The target is a tetratricopeptide repeat protein from the bacterial candidate phyla, and the binder is an antibody Fv.

Target sequence: MGLVFLLLLATLACSQKKSAQDYFNEGAKCFEKGEFDRAIEFYNKGIAQAPGSAVGYNLLGMAYRFKFNQSGKKEWRDKEIESFKKSIELEPDFVPALVNLGATFYYSGDKKKAASYFKHALEVMPNHPEAEQLKKMIVEGSEE

Starting binder: VH: EVQLVQSGAEVKKPGESLKISCKGSGYIFTGQSIHWVRQAPGQRLEWMGSIFFELDVEAYNQKFKDRFVFSLDTSVSTAYLQISSLKAEDTAVYYCARLFNGAFVYWGQGTTVTVSS VL: DIQMTQSPSSVSASVGDRVTITCSASQGGKYVFNWYQQKPGKAPKLLIYHASILRSGVPSRFSGSGSGTDFTLTISSLQPEDFATYYCQYFTSSGDTFGGGTKLEIK

Folding the sequences together gives this model.
């Protein structure tokens, strides 16, 4: 009786599990500590509960970016790009993901592709806080 | 971890100049900007502008386009804010901050500037 | 020009109270919207970014919501350490990115 009641309380506590937002917040905490593997794990849990979250995929892309920064391995760059693309697929005018994916292509050497994403970002948000920098990157991609 | 450490407090007379430093340490995400934010005593936060060190591009809030100059020395990961022809109204705390995912995630501790005759 | 209206400018509340702070932009957009906390003599600290994502170390009693032009910051059960000034942020063409602030005082 008491053991069964304790098990029921434990299952009730588990049924009040973290929301997608809670998982994104835990992932962000790990990310800020440089614990990118744990951040990826939590972001994926958040996405599992909210698979339509453009914000979640943008966070995941940033975690993969820093995994790439640590190792230089192409697999992490590919996952970074995939994540930002998914974010944009879910919300085509989501400026943070547009700028992030543009930056990924710019620093990977594909300045023409980067310019396309930066143009889209400035079309949505002409007075973006980095607008002058983005305009310069757009011009640079046009010269290639 | 990322840290922004600013130079110490300044006490100045009107007409003088000063230069505030903001040194970054820890990992640095390439392609991000350094922003300057002012807070006069008892007032709201005011965005002054930004500098993007890989592209030699500065952007100024229209209010701060005169007498305020941003610069960067990438070899020592340091941003600078230079203020010339100081006025009493320049009395404020000046913060540097790094933009990350559209938010000011990393802030310097602030540099208190007092301009009085 | 986009105007940011943050309200209330100040609020007095007791420990345990639910507190809501709002920010409204005069025009809508698909912009990033953030909340900062500032204690006297300290640099601002990011609380919430992308309207609703808590920064590391921010207690779960803080939450953000809203889209388009209207955004809210909620503290579900006020604690003594929450005494501070709160700023919303939304970039505008004029360069003014911060709301006017809301000073939260303990009653």
């Amino acid at each position: 009786m008491g053991l069964v009641f304790l098990l029921l309380l434990a299952t009730l506590a588990c049924s009040q599990k973290k929301s997608a937002q809670d998982y994104f917040n835990e992932g962000a905490k790990c990310f800020e500590k440089g614990e990118f593997d744990r951040a990826i794990e939590f972001y994926n849990k958040g996405i599992a509960q909210a698979p339509g979250s453009a914000v979640g995929y943008n966070l995941l892309g940033m975690a993969y970016r820093f995994k790439f920064n640590q190792s230089g391995k192409k697999e992490w760059r590919d996952k970074e790009i995939e994540s930002f693309k998914k974010s944009i697929e879910l919300e085509p005018d989501f400026v943070p993901a547009l700028v992030n994916l543009g930056a990924t292509f710019y620093y990977s050497g594909d300045k023409k592709k980067a310019a396309s994403y930066f143009k889209h970002a400035l079309e949505v948000m002409p007075n973006h806080p980095e607008a002058e920098q983005l305009k310069k990157m757009i011009v640079e991609g046009s010269e290639e | 971890e990322v840290q922004l450490v600013q130079s110490g407090a300044e006490v100045k007379k009107p007409g003088e100049s000063l230069k505030i430093s903001c040194k970054g340490s820890g990992y640095i995400f390439t392609g991000q900007s350094i922003h300057w934010v002012r807070q006069a005593p008892g007032q709201r936060l005011e965005w002054m502008g930004s500098i993007f060190f890989e592209l030699d591009v500065e952007a100024y809030n229209q209010k701060f386009k005169d007498r305020f100059v941003f610069s960067l020395d990438t070899s020592v990961s340091t941003a600078y804010l230079q203020i010339s022809s100081l006025k009493a109204e320049d009395t404020a705390v000046y913060y540097c901050a790094r933009l990350f995912n559209g938010a000011f995630v990393y802030w310097g501790q602030g540099t208190t500037v007092t301009v009085s005759s | 020009d986009i105007q940011m209206t943050q309200s209330p400018s100040s609020v007095s509340a007791s420990v345990g109270d639910r507190v809501t702070i709002t920010c409204s932009a005069s025009q809508g957009g698909k912009y990033v919207f953030n909340w900062y906390q500032q204690k006297p003599g300290k640099a601002p600290k990011l609380l919430i970014y992308h309207a609703s994502i808590l920064r590391s170390g921010v207690p779960s009693r803080f939450s953000g919501s809203g889209s388009g032009t209207d955004f809210t910051l909620t503290i579900s059960s006020l604690q003594p350490e929450d005494f501070a000034t709160y700023y919303c942020q939304y970039f505008t063409s004029s360069g003014d990115t911060f709301g006017g602030g809301t000073k939260l005082e303990i009653k």

The site spans several helices and their connecting loops. It includes a hydrophobic patch at target F31, M62 and F66, the polar pair N58 and N100, a loop from M125 to E130, and a helix bearing Q133, K136 and M137. Numbering is sequential along each chain, and binder residues are marked VH or VL.

All structures and effects on binding described here come from computation, not experiment. Each candidate is built from, and compared with, the best design so far, called the reference.

## Candidate 1: VH F100Y

The binder with VH F100Y is predicted to underperform the reference. Either ring at this CDR-H3 position rests against target F31, M62 and F66, but the hydrogen bond from VH N101 to target N100 is lost, as is the contact of VL H50 with target P96. The added hydroxyl may fit poorly in this nonpolar patch and disturb its neighbours.

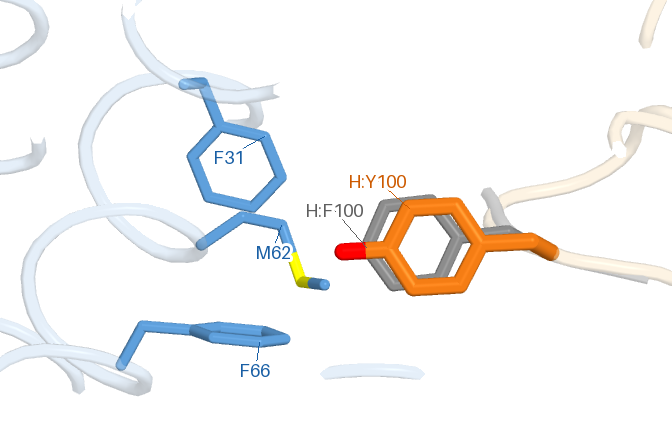
VH F100Y beside target F31, M62 and F66, with the old side chain gray, the new one orange and the target blue. The close-ups each come from a single predicted structure, whose polar contacts are dashed; only those that persist from model to model count as bonds in the text.

## Candidate 2: VH F29I

VH F29I leaves predicted binding about the same. Isoleucine touches target F66 as phenylalanine does, suggesting that this CDR-H1 contact does not need a ring. The reference keeps VH F29.

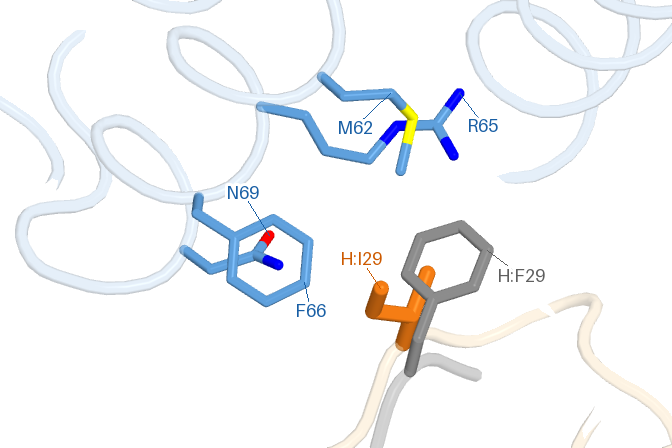
VH F29I near target M62, R65, F66 and N69.

## Candidate 3: VH T30M and L99K

With VH T30M and L99K, the binder is expected to bind far less tightly. In the reference, VH T30 meets target Y107 and VH L99 meets target E130. Lysine might seem a natural partner for that glutamate, but the candidate cannot be placed reliably on the target, so contacts cannot explain the loss.

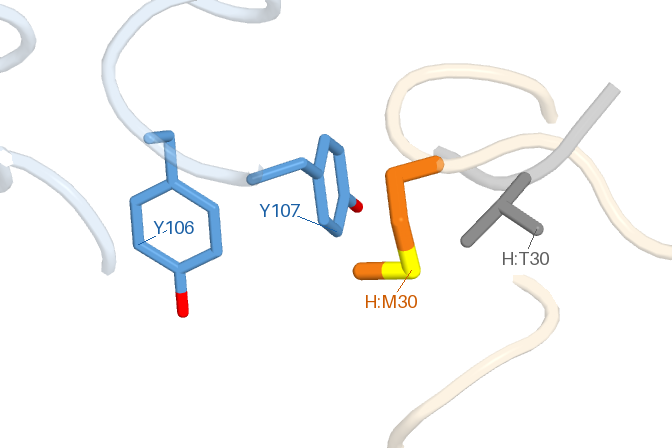
VH T30M, laid onto the earlier design's pose, near target Y106 and Y107.

## Candidate 4: VH L99Y

The complex bearing VH L99Y is predicted to be far tighter. Leucine at this CDR-H3 position reaches only target E130, whereas tyrosine lies along H128, P129 and E130. VL T92 also gains a backbone hydrogen bond to target N127. The broad ring probably covers the loop better, and aromatic faces pair well with proline. This candidate becomes the reference.

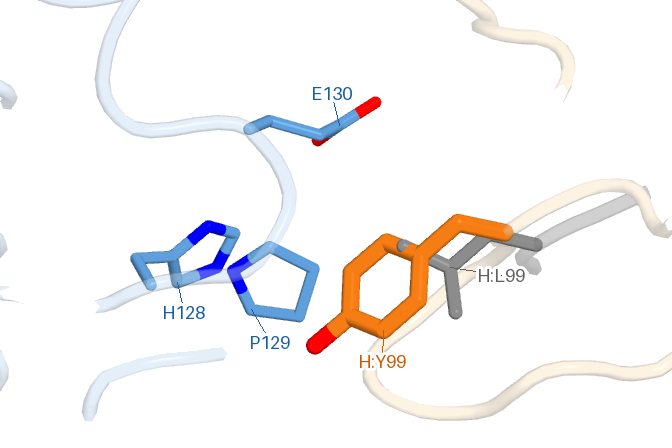
VH L99Y against target H128, P129 and E130.

## Candidate 5: VH F29Y and E54Q, VL Y31T and S94R

The binder with VH F29Y, VH E54Q, VL Y31T and VL S94R falls short of the reference in predicted binding. VL Y31, in CDR-L1, touches target M125 and hydrogen-bonds to the backbone of V124; the smaller threonine gives these up and meets F94 instead. That is a plausible cost, though it is not isolated. VH position 29 shifts from target R65 to F66, VH Q54 preserves the hydrogen bond to target Y107, and VL position 94 stays out of steady contact.

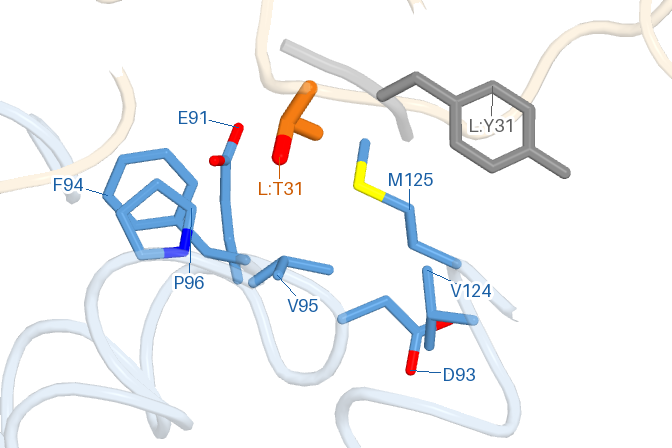
VL Y31T near target F94, V124 and M125.

## Candidate 6: VH G31V and F52L

Together, VH G31V and F52L greatly weaken predicted binding. VH G31 makes a backbone hydrogen bond to target Y107, which valine only grazes. In CDR-H2, leucine keeps the phenylalanine's contact with target Q133 but loses M137. Nearby, VH L55 lets go of target K136, and new hydrogen bonds to Q133 evidently do not compensate. Either replacement could be responsible.

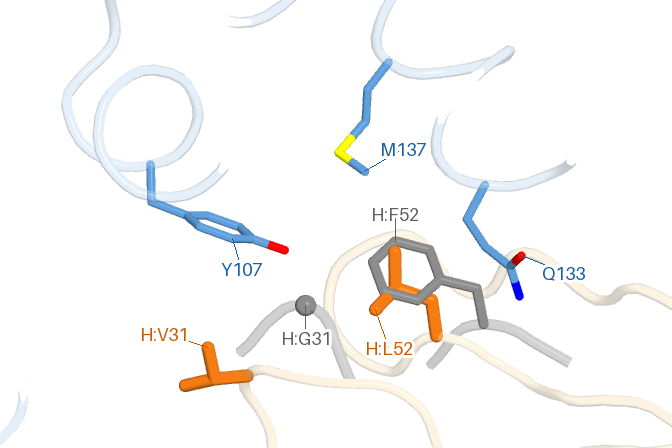
VH F52L and G31V near target Y107, Q133 and M137.

## Candidate 7: VH Y27R, Y99L, F100L and N101S

With VH Y27R, Y99L, F100L and N101S, the modelled binder holds the target far less tightly. Much of the CDR-H3 interface recedes: VH L99 misses target H128, VH L100 has no steady hold on the hydrophobic patch, and VH S101 bonds to target N58 but no longer to N100. VH R27 loses an already faint contact with target F66. Undoing the favorable VH L99Y probably explains part of the loss.

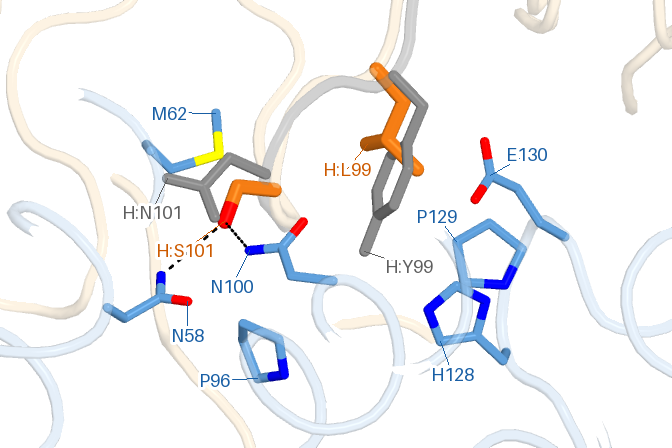
VH N101S and Y99L near target N58, N100, H128, P129 and E130.

## Candidate 8: VH N101D and VL S52A

The complex bearing VH N101D and VL S52A is computed to be tighter. Aspartate retains the asparagine's hydrogen bonds to target N58 and N100 and also touches M62. In CDR-L2, alanine gives up the serine's side-chain bond to target Q21 but keeps the backbone bond. A carboxylate may accept hydrogen bonds from the target amides more strongly, although the credit cannot be divided. Both replacements enter the reference.

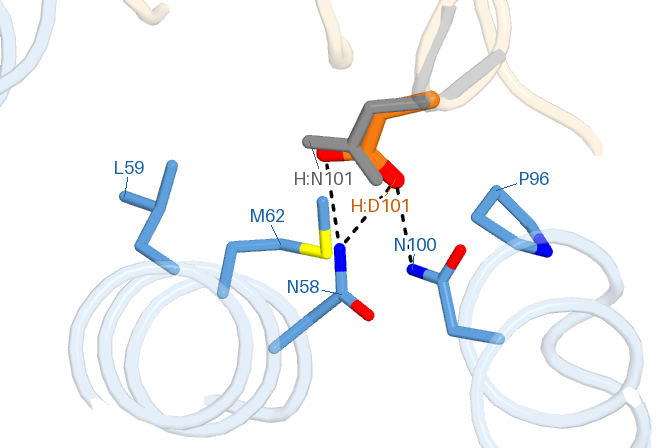
VH N101D beside target N58, M62 and N100.

## Candidate 9: VH Y27M, F52Y and Y99W, VL L54A

The binder with VH Y27M, VH F52Y, VH Y99W and VL L54A is predicted to trail the reference. Tryptophan covers the same loop residues as tyrosine, and VH Y52 adds a hydrogen bond to target Y107. However, VH M27 loses target F66, VL A54 keeps only its backbone bond to target N25, and VL K30 leaves target V124. The lost packing may outweigh the new bond.

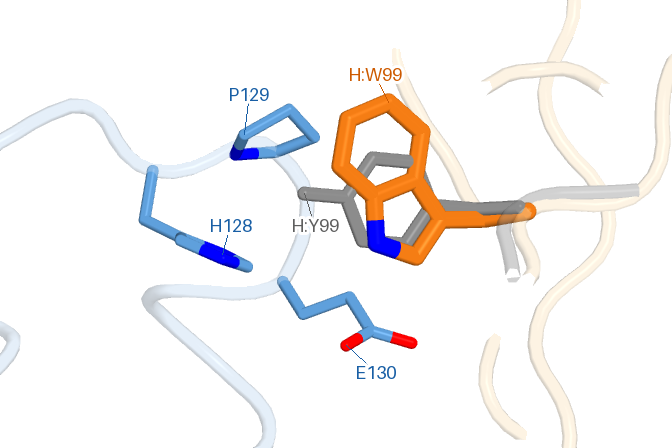
VH Y99W against target H128, P129 and E130.

## Candidate 10: VH L55Y

VH L55Y sharply weakens predicted binding. This CDR-H2 leucine nestles against target K136 and M137 and makes a backbone hydrogen bond to K136. Tyrosine still touches K136 and bonds to Y106, but sacrifices the backbone bond and M137. VL K30 also loses its salt bridge with target D93. The ring is probably too bulky to sit where leucine does.

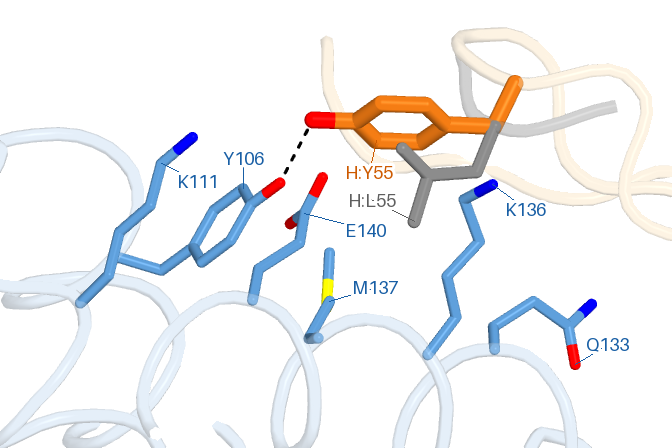
VH L55Y near target Y106, K136 and M137.

## Candidate 11: VH T30D and F52H, VL F33Y and F91H

With VH T30D, VH F52H, VL F33Y and VL F91H, the binder is expected to bind more tightly. In CDR-L3, histidine preserves the phenylalanine's contacts with target M125 and P129 and adds a hydrogen bond to the backbone of N127. VH H52 keeps target Q133 but not M137, while VH S50 gains a bond to Q133 and VH E54 loses its bond to target Y107. VH position 30 and VL position 33 make no steady contact before or after. The polar ring of VL H91 is a plausible but unproven source of the gain, and all four replacements are carried forward.

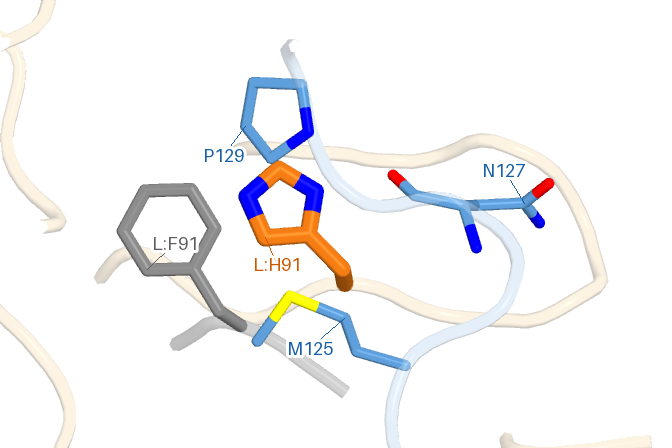
VL F91H beside target M125, N127 and P129.

## Candidate 12: VH L55E and D101N

The complex bearing VH L55E and D101N is predicted to be far looser. Glutamate forms a salt bridge with target K136, but loses the leucine's contact with M137 and approaches the like charge of E140. VH N101 still bonds to target N58 and N100 and touches M62. The contacts point toward VH E55, although the reversion to asparagine may contribute.

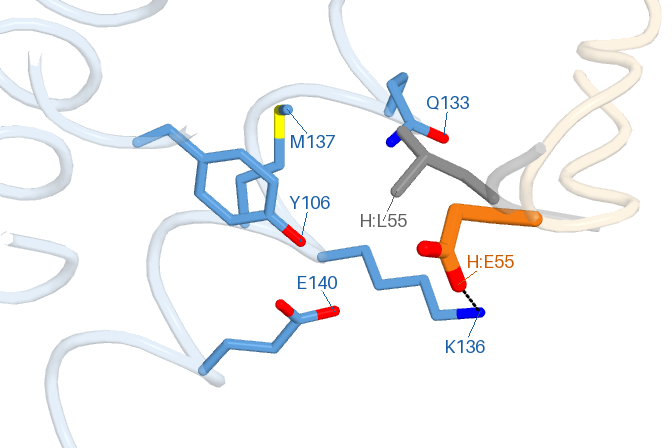
VH L55E near target K136, M137 and E140.

## Candidate 13: VH V57P and F104V

The binder with VH V57P and F104V fares far worse in predicted binding. In the reference, VH V57 lies against target E132, Q133 and K136, while VH F104 only brushes target P129. Proline could distort CDR-H2, but no dependable pose emerges to show the cause.

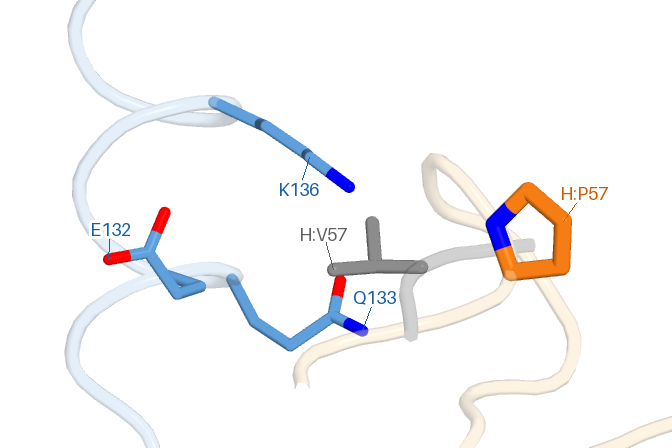
VH V57P near target E132, Q133 and K136.

## Candidate 14: VH D101T

VH D101T greatly weakens predicted binding. The aspartate's hydrogen bonds to target N58 and N100 give way to glancing contacts, and VH W47, VL H50 and VL S93 also lose interactions. Threonine, like serine earlier, seems to lack the reach to bridge these asparagines.

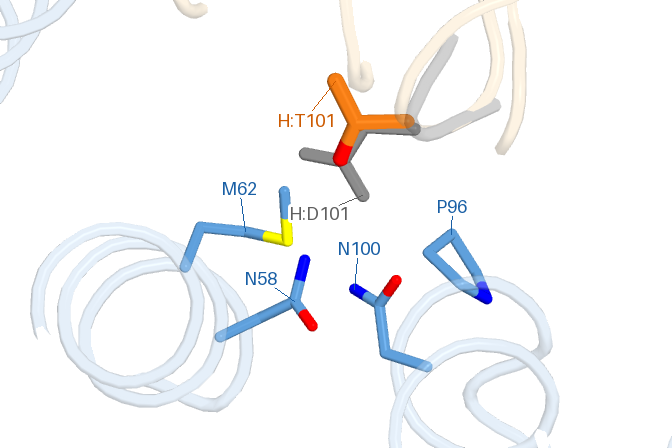
VH D101T near target N58, M62 and N100.

## What the target asks of a binder

Candidate 11 is the best design overall, with a confidently modelled interface and far better predicted binding than the start. It carries VH T30D, F52H, L99Y and N101D, and VL F33Y, S52A and F91H.

Final binder: VH: EVQLVQSGAEVKKPGESLKISCKGSGYIFDGQSIHWVRQAPGQRLEWMGSIHFELDVEAYNQKFKDRFVFSLDTSVSTAYLQISSLKAEDTAVYYCARYFDGAFVYWGQGTTVTVSS VL: DIQMTQSPSSVSASVGDRVTITCSASQGGKYVYNWYQQKPGKAPKLLIYHAAILRSGVPSRFSGSGSGTDFTLTISSLQPEDFATYYCQYHTSSGDTFGGGTKLEIK

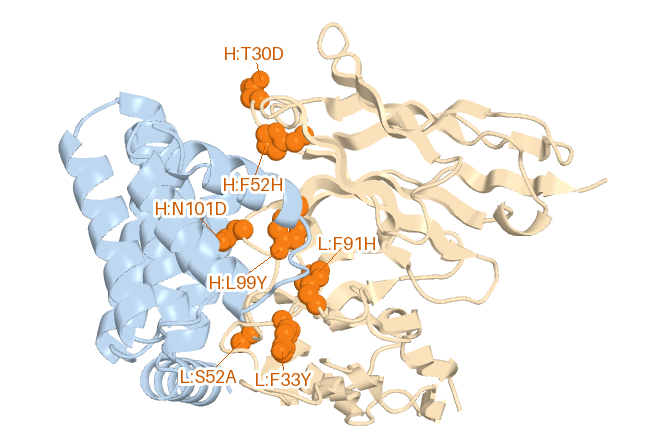
The final complex, with the target pale blue, the binder pale orange and side chains that differ from the start as orange spheres.

The predictions favor a CDR-H3 with tyrosine at VH 99 along target H128 to E130, phenylalanine at VH 100 in the hydrophobic patch, and a side chain at VH 101 that bridges target N58 and N100, probably best aspartate. In CDR-H2, they favor leucine at VH 55 against target M137, with its backbone bonded to K136.

With less certainty, since the replacements came in groups, they favor histidine at VL 91 by target N127, tyrosine at VL 31 by target M125, and keeping VH G31 and V57. CDR-L2 adds packing through VL I53 and a salt bridge from VL R55 to target E32, neither tested by replacement.

The predictions disfavor a hydroxyl on the ring at VH 100, short side chains at VH 101, and a bulky ring or probably an acid at VH 55, where a new polar bond does not appear to repay the loss of a snug fit.